# Fitting a minibinder to a Pseudomonas anti-sigma factor antagonist

The site on this Pseudomonas anti-sigma factor antagonist posed a problem of mixed chemistry. Its helices presented greasy leucine, valine, methionine and phenylalanine side chains among serines and charged residues. A binder had to cover nonpolar surface without leaving polar groups stranded away from water.

Target sequence: MSPMTYFLNDALVVNLDGELDAKSVHDLRPCFEELADAGKSVVLDMSEVSFIDSSGIGAIVFLYKRLVARQFSVSVIGLRPQPRELFMMLRINKTIACHDNLKAFLGRQAHKVAV

Starting binder, 94 residues: MKKEKRKRFSKEELKALRKKLLEQAEFLVEEIKANSDKLTKEEKKIVEELEKFVERAKKHKDITPDELEDYIDEFIELLWRFLDVKFPPDEENQ

Co-folded model of the target and the binder:
Amino acid sequence: MSPMTYFLNDALVVNLDGELDAKSVHDLRPCFEELADAGKSVVLDMSEVSFIDSSGIGAIVFLYKRLVARQFSVSVIGLRPQPRELFMMLRINKTIACHDNLKAFLGRQAHKVAV
Amino acid sequence: MKKEKRKRFSKEELKALRKKLLEQAEFLVEEIKANSDKLTKEEKKIVEELEKFVERAKKHKDITPDELEDYIDEFIELLWRFLDVKFPPDEENQ
């Protein structure tokens, strides 16, 4: 079904789960097309994603390319061991920001707390 | 100070990465060929390039870090070309 999404600051957080393979990517494509056009940066929460293959990586990279072309970003949080290993092998973590969790992501958005 | 961010691979990392790269490439080739009767010309060309890539990488046993990075770059390019054909981008942005 459609993944749960919610706003946090100026970004959409998208909760993914299960396995990101060719079948699930096909089902997610309408959602990713909407995200690409939403005019907001996206955080992919992968903390409940147990497996990803080349199809899943391709979908994430495609979303990244569409959003960056419009000056928005994609970040990923909560990579579990198998997805993390594949991200590192394909150097996706050097292109797409990866954080351990939402708190770490928010820490990287350090505010200029007014002095 | 500047960020010196070229990650260096240890010998153990090189061996593991080469093995995983080959596994992903072979898996991709097998998945594509299972649907070979329905492949377009572009898809068939990408499969041929992937097959040649797999054969070259299998023969390259004493791979250096720079050579492995070149193989990874080549695989990533082939993967994205195939995925762009399989899941085309929005046809009407412009």

The starting binder met the target mainly through its second and fourth helices. Each trial made one or more swaps in the running best and was judged against it. All structures and outcomes here are computed predictions, and none was measured in an experiment.

## Trial 1: K to E at position 7, Q to M at position 24, D to N at position 90

Applied to the starting binder, these swaps were predicted to harm binding and were dropped. Binder Q24, in helix 2, had hydrogen-bonded to target S54 and rested against target L86. Binder D90, in a loop, had formed a salt bridge with target R66, while binder K7 had no lasting contact. The variant could not be placed reliably. Methionine cannot match glutamine's hydrogen bonding and asparagine has no charge, so either loss may have mattered.

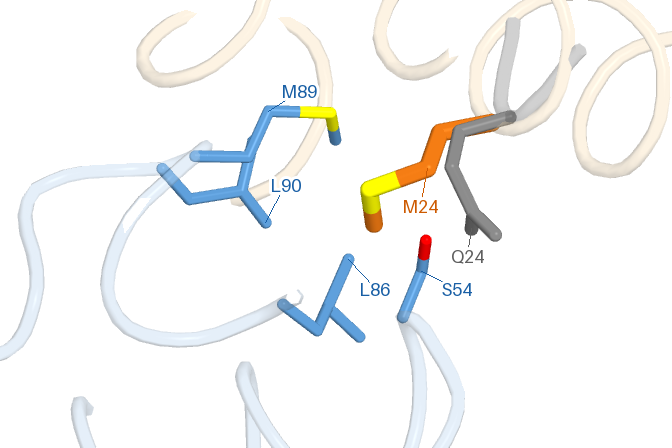
Q to M at position 24, laid onto the earlier pose near target S54, L86, M89 and L90, with the old side chain gray, the new one orange and target residues blue. Each close-up shows one of several predicted models, with close polar atoms joined by dashes; the description keeps to bonds found in a majority of the models.

## Trial 2: F to H at position 75

Carrying this swap, the modelled complex appeared less stable than the running best. Binder F75, in helix 4, had lain against target L90, and with histidine no dependable pose emerged. A smaller, polar ring was probably a poorer partner for leucine, and F75 stayed.

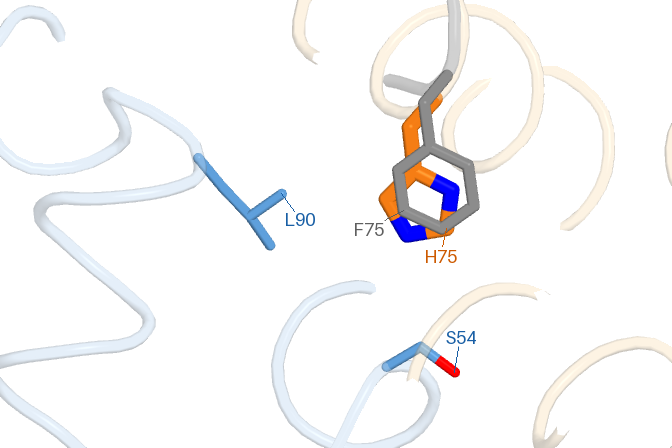
F to H at position 75, with target S54 and L90.

## Trial 3: F to W at position 75

For tryptophan at the same position, the computed verdict was destabilizing. The binder again lacked a trustworthy pose, so no new contacts could be read. Tryptophan has ample nonpolar surface, but its double ring may have been too bulky beside target L90. F75 was retained.

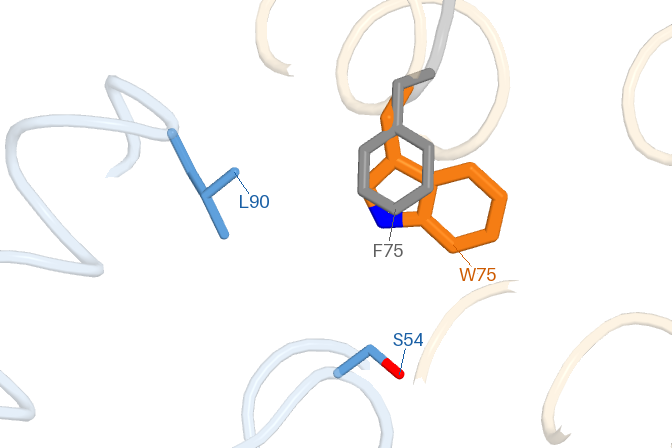
F to W at position 75, with target S54 and L90.

## Trial 4: K to D at position 5, R to F at position 6, F to W at position 87

Here the swaps raised predicted binding, and all were carried forward. Binder F87, in the loop after helix 4, had only grazed target R29, whereas W87 lay against both R29 and target F62. A broad indole ring suits an arginine side chain and an aromatic neighbour alike. Binder M1 also gained contact with target M88, and binder W80 with target K65. Positions 5 and 6, in helix 1, held no steady contact before or after, which made W87 the likeliest contributor, though it was never tried alone.

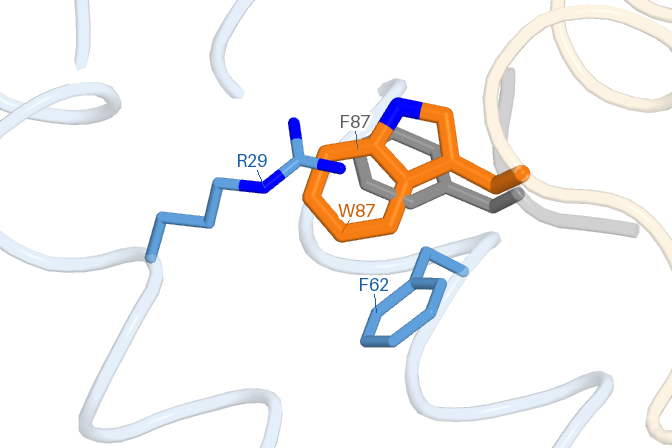
F to W at position 87, with the old binder laid onto the new pose, near target R29 and F62.

## Trial 5: F to M at position 75, I to V at position 76, D to Y at position 84

Should the binder carry these helix 4 swaps, its affinity was expected to fall steeply, so they were discarded. Binder F75 had met target L90, binder I76 had met target L90 and R91, and binder D84 had formed a salt bridge with target K65. No reliable pose remained. Losing a ring, trimming its neighbour and removing a charge could each have hurt, and their shares could not be separated.

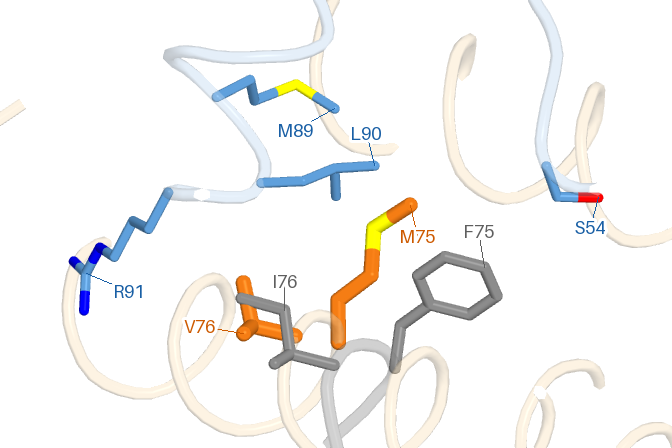
I to V at position 76 and F to M at position 75, with target S54, M89, L90 and R91.

## Trial 6: K to P at position 3, F to A at position 27, D to E at position 73

Modelled with the target, this variant seemed about as good a binder as the running best, which stood. Binder F27, in helix 2, had covered target D53, while A27 only brushed D53 and S54. Binder E73 failed to keep the salt bridge from D73 to target R91, and binder P3 lost the faint contacts of K3 with target M88 and K94. A new backbone hydrogen bond between binder M1 and target R91 may have compensated, or the lost contacts may have been worth little.

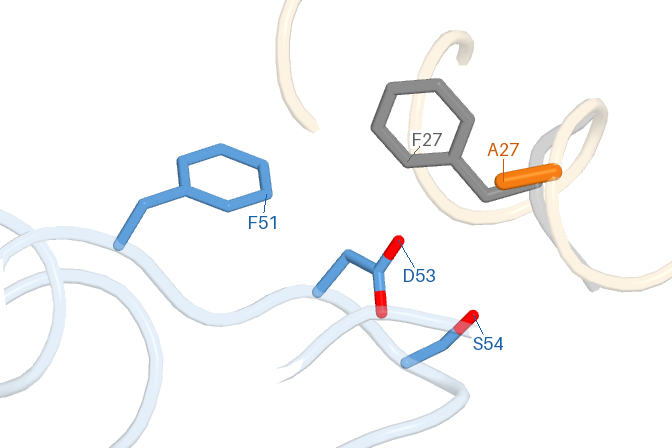
F to A at position 27, with target F51, D53 and S54.

## Trial 7: L to V at position 83

Applied alone, this swap was predicted to benefit binding greatly, and it joined the running best. Binder L83, in helix 4, had sat against target G58 and V61. The shorter V83 kept both and also reached target F62. Glycine leaves the target's backbone exposed, so a compact side chain plausibly let the helices settle together more snugly.

The change spread beyond that spot. Binder W80 gained target Y64, and the backbone of binder M1 and K86 formed hydrogen bonds with target M88 and R29, respectively. Binder K20 lost its packing against target E85, and binder Q24 lost a backbone hydrogen bond with target S54.

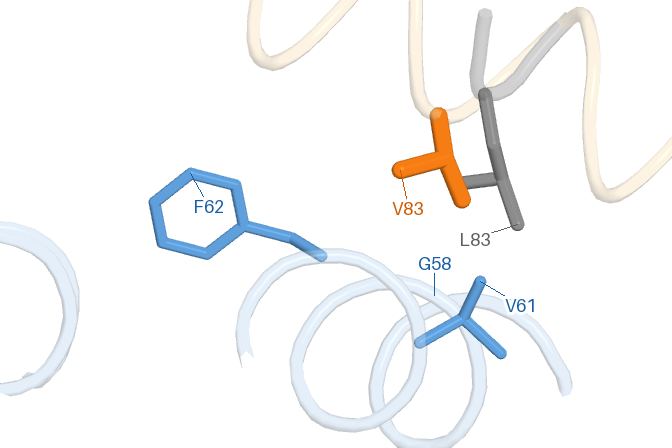
L to V at position 83, with target G58, V61 and F62.

## Trial 8: F to H at position 75

Carrying histidine in this newer background, the predicted complex appeared less stable than the running best, and F75 stayed. This time the contacts could be read: binder H75 still lay against target L90 and added a hydrogen bond to target S54. That bond apparently did not repay the cost of taking a polar ring out of water and giving up phenylalanine's nonpolar surface.

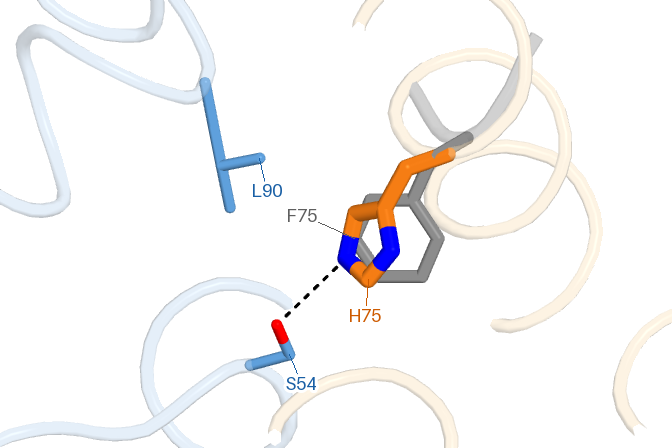
F to H at position 75, with target S54 and L90.

## Trial 9: P to R at position 89

The computed verdict on this swap was neutral, and it was not kept. Neither residue at this binder loop position held a steady contact, so the added charge apparently found no partner.

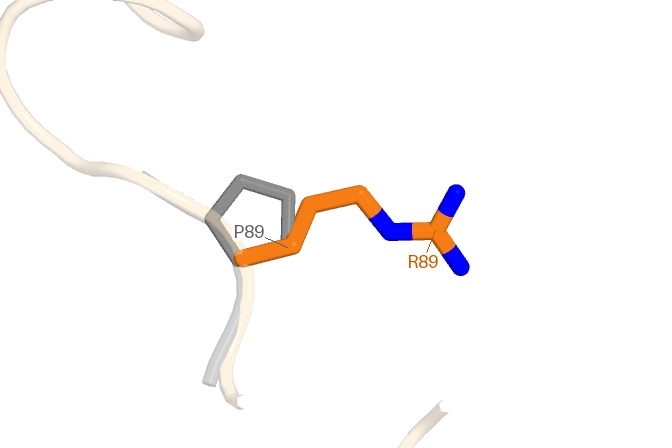
P to R at position 89, with no target residue close enough to draw.

## Trial 10: E to D at position 31, E to K at position 69, N to T at position 93

Here predicted binding rose, and all the swaps entered the running best. Binder D31, in helix 2, touched target A22 and hydrogen-bonded to target S55, just as E31 had. Binder positions 69 and 93 lost glancing contacts with target R91 and R66, respectively. The shorter aspartate might have held its hydrogen bond with less loss of flexibility, but the contacts did not explain the gain, and no swap was isolated.

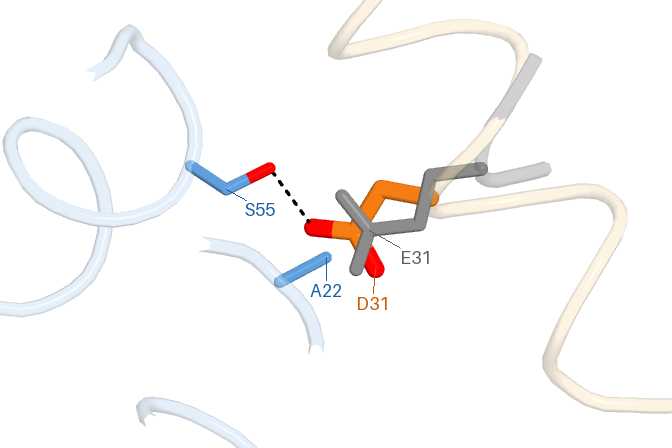
E to D at position 31, with target A22 and S55.

## Trial 11: K to A at position 7

With this swap, affinity was expected to hold steady, and the running best was unchanged. Neither lysine nor alanine at this helix 1 position engaged the target, so there was probably little to lose.

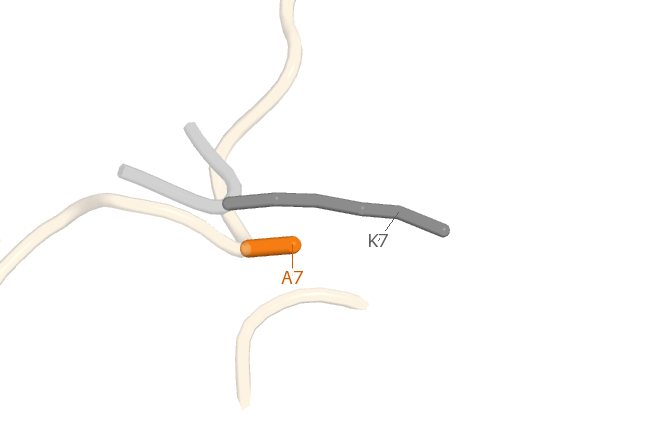
K to A at position 7, with no target residue close enough to draw.

## Trial 12: A to E at position 16, F to V at position 27, L to F at position 68

In the model, this variant seemed much the same as a binder and was set aside. Binder V27 rested on target D53 as F27 had, suggesting that a ring was unnecessary there. Binder position 16 stayed out of contact. Binder F68 newly grazed target M89, and binder L21 settled against that same methionine, without evident benefit.

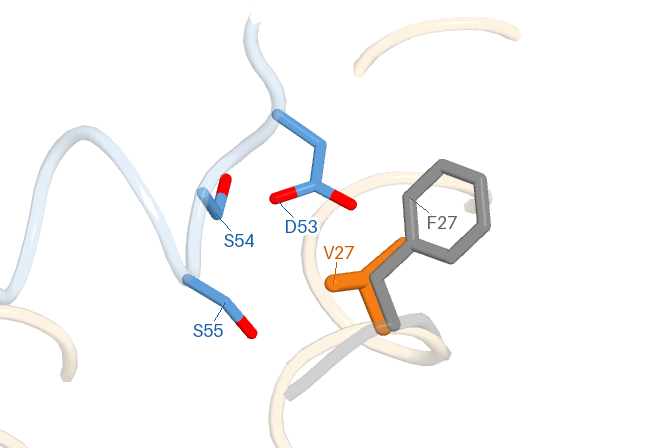
F to V at position 27, with target D53, S54 and S55.

## Trial 13: M to N at position 1, K to A at position 7, I to M at position 76

Applied together, these swaps were predicted to be neutral and were not adopted. Binder M76 kept target L90 but traded target R91 for I92, so a flexible nonpolar side chain seemed acceptable. Binder N1 lost a slight touch on target M88, and position 7 remained uninvolved. Elsewhere, binder L17 gained target M89 and binder I72 gained target L90, while binder W80 lost target T95.

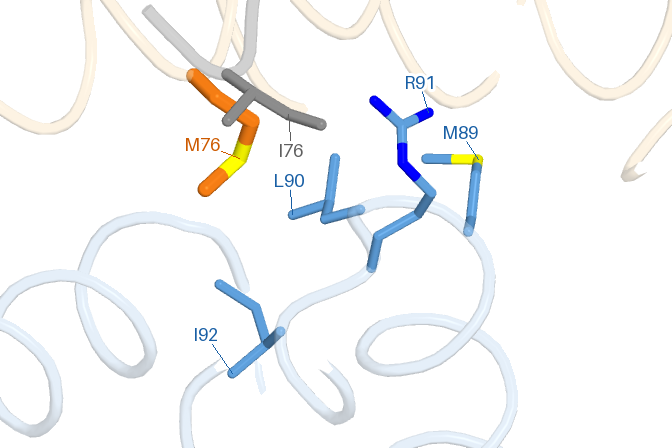
I to M at position 76, with target M89, L90, R91 and I92.

## Trial 14: E to L at position 91

Carrying this swap, the modelled complex appeared about as stable as the running best, so binder E91 stayed. Neither side chain at this loop position contacted the target steadily, and the leucine presumably had nothing to bury itself against.

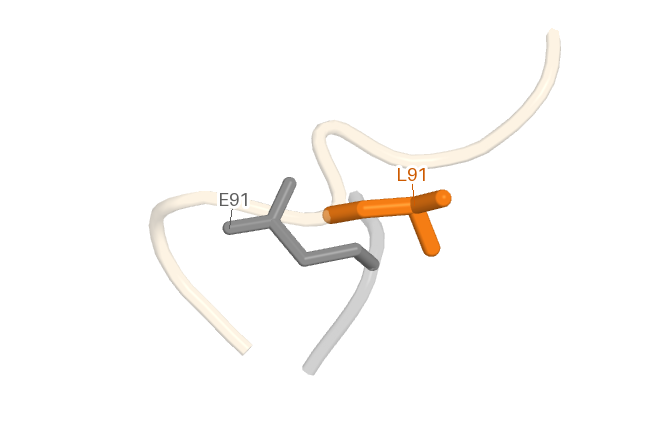
E to L at position 91, with no target residue close enough to draw.

## Trial 15: I to V at position 72

The predicted verdict was neutral, and the swap was not kept. Binder I72, in helix 4, had pressed against target M89, which the shorter valine scarcely reached. Close packing here apparently contributed little.

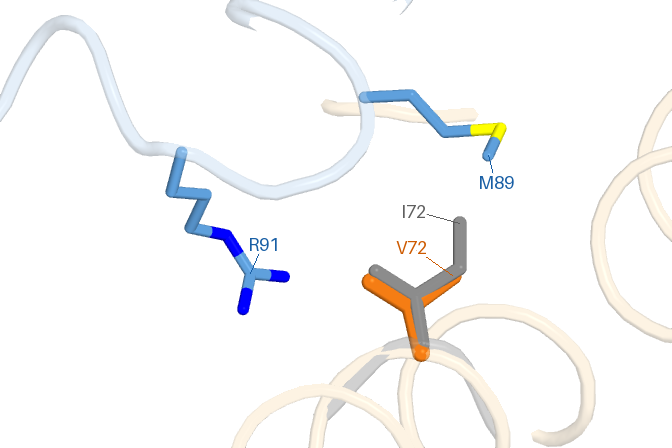
I to V at position 72, with target M89 and R91.

## Trial 16: F to W at position 27, D to S at position 31, D to E at position 84

Here predicted binding dropped sharply, and the swaps were rejected. Binder W27 lay on target F51 instead of D53. Binder S31 lost the hydrogen bond to target S55 and only skimmed S55 and A22, while binder E84 preserved the salt bridge to target K65. Binder Q24 lost its packing on target S54, although binder L17 and L21 gained target M89. A bulky ring and a shortened polar side chain may have unseated helix 2, but no single swap could be blamed.

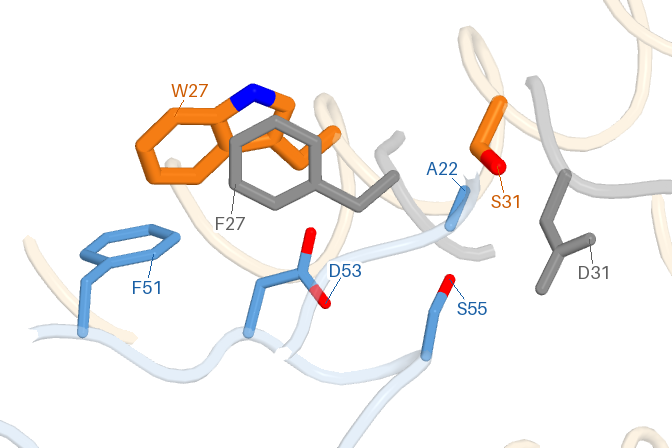
D to S at position 31 and F to W at position 27, with target A22, F51, D53 and S55.

## Trial 17: M to N at position 1, K to A at position 7, F to I at position 27

With these swaps, affinity was expected to stay level, and the running best stood. Binder I27 kept the contact with target D53, as valine had. Binder N1 again gave up a faint touch on target M88, and position 7 made no steady contact.

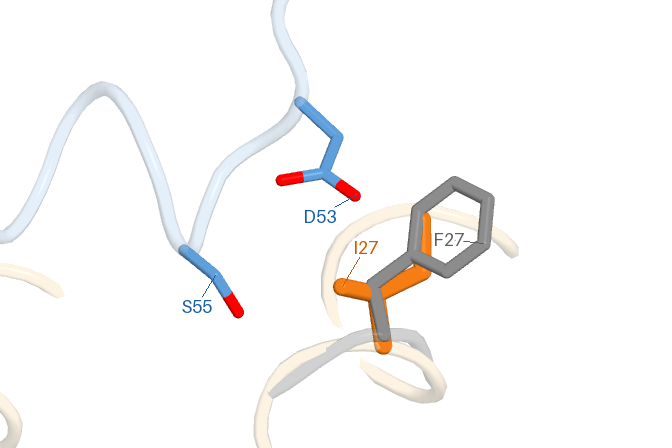
F to I at position 27, with target D53 and S55.

## What this target wants from a binder

The best design overall came from trial 10 and carried the swaps of trials 4, 7 and 10. It was predicted to bind far better than the start, with a confidently modelled interface.

Final binder: MKKEDFKRFSKEELKALRKKLLEQAEFLVEDIKANSDKLTKEEKKIVEELEKFVERAKKHKDITPDELKDYIDEFIELLWRFVDVKWPPDEETQ

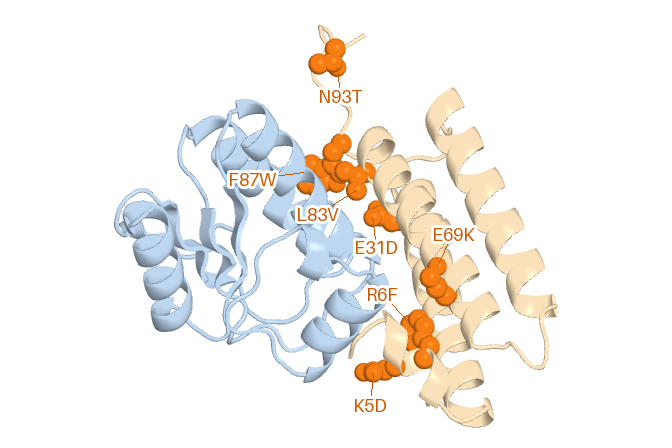
The final complex, with the target pale blue, the binder pale orange and side chains that differ from the start as orange spheres.

The predictions favored nonpolar side chains of well-matched size along binder helix 4. The clearest cases were compact V83 against target G58, V61 and F62, and F75 against target S54 and L90. Binder I76 also covered target L90, and W80 spanned target V61, Y64, K65 and T95. Binder W87, introduced alongside other swaps, lay among target V25, R29, F32, A59 and F62.

Around these, the favored design matched polar groups. Binder Q24 hydrogen-bonded to target S54, and binder D31 to target S55. Binder D73 paired with target R91, D84 with target K65, and D90 with target R66 and R70. Their individual worth remained uncertain, and the D73 bridge was lost in one variant at no net predicted cost.

The predictions argued against histidine or tryptophan at binder position 75 and the longer leucine at 83. With less certainty, they discouraged the combinations that removed hydrogen bonding at 24 or 31, removed the charge at 84 or 90, or put tryptophan at 27. Smaller nonpolar residues at 27 and 72 seemed tolerated, and the swaps tried alone at binder positions 7, 89 and 91 offered no predicted gain.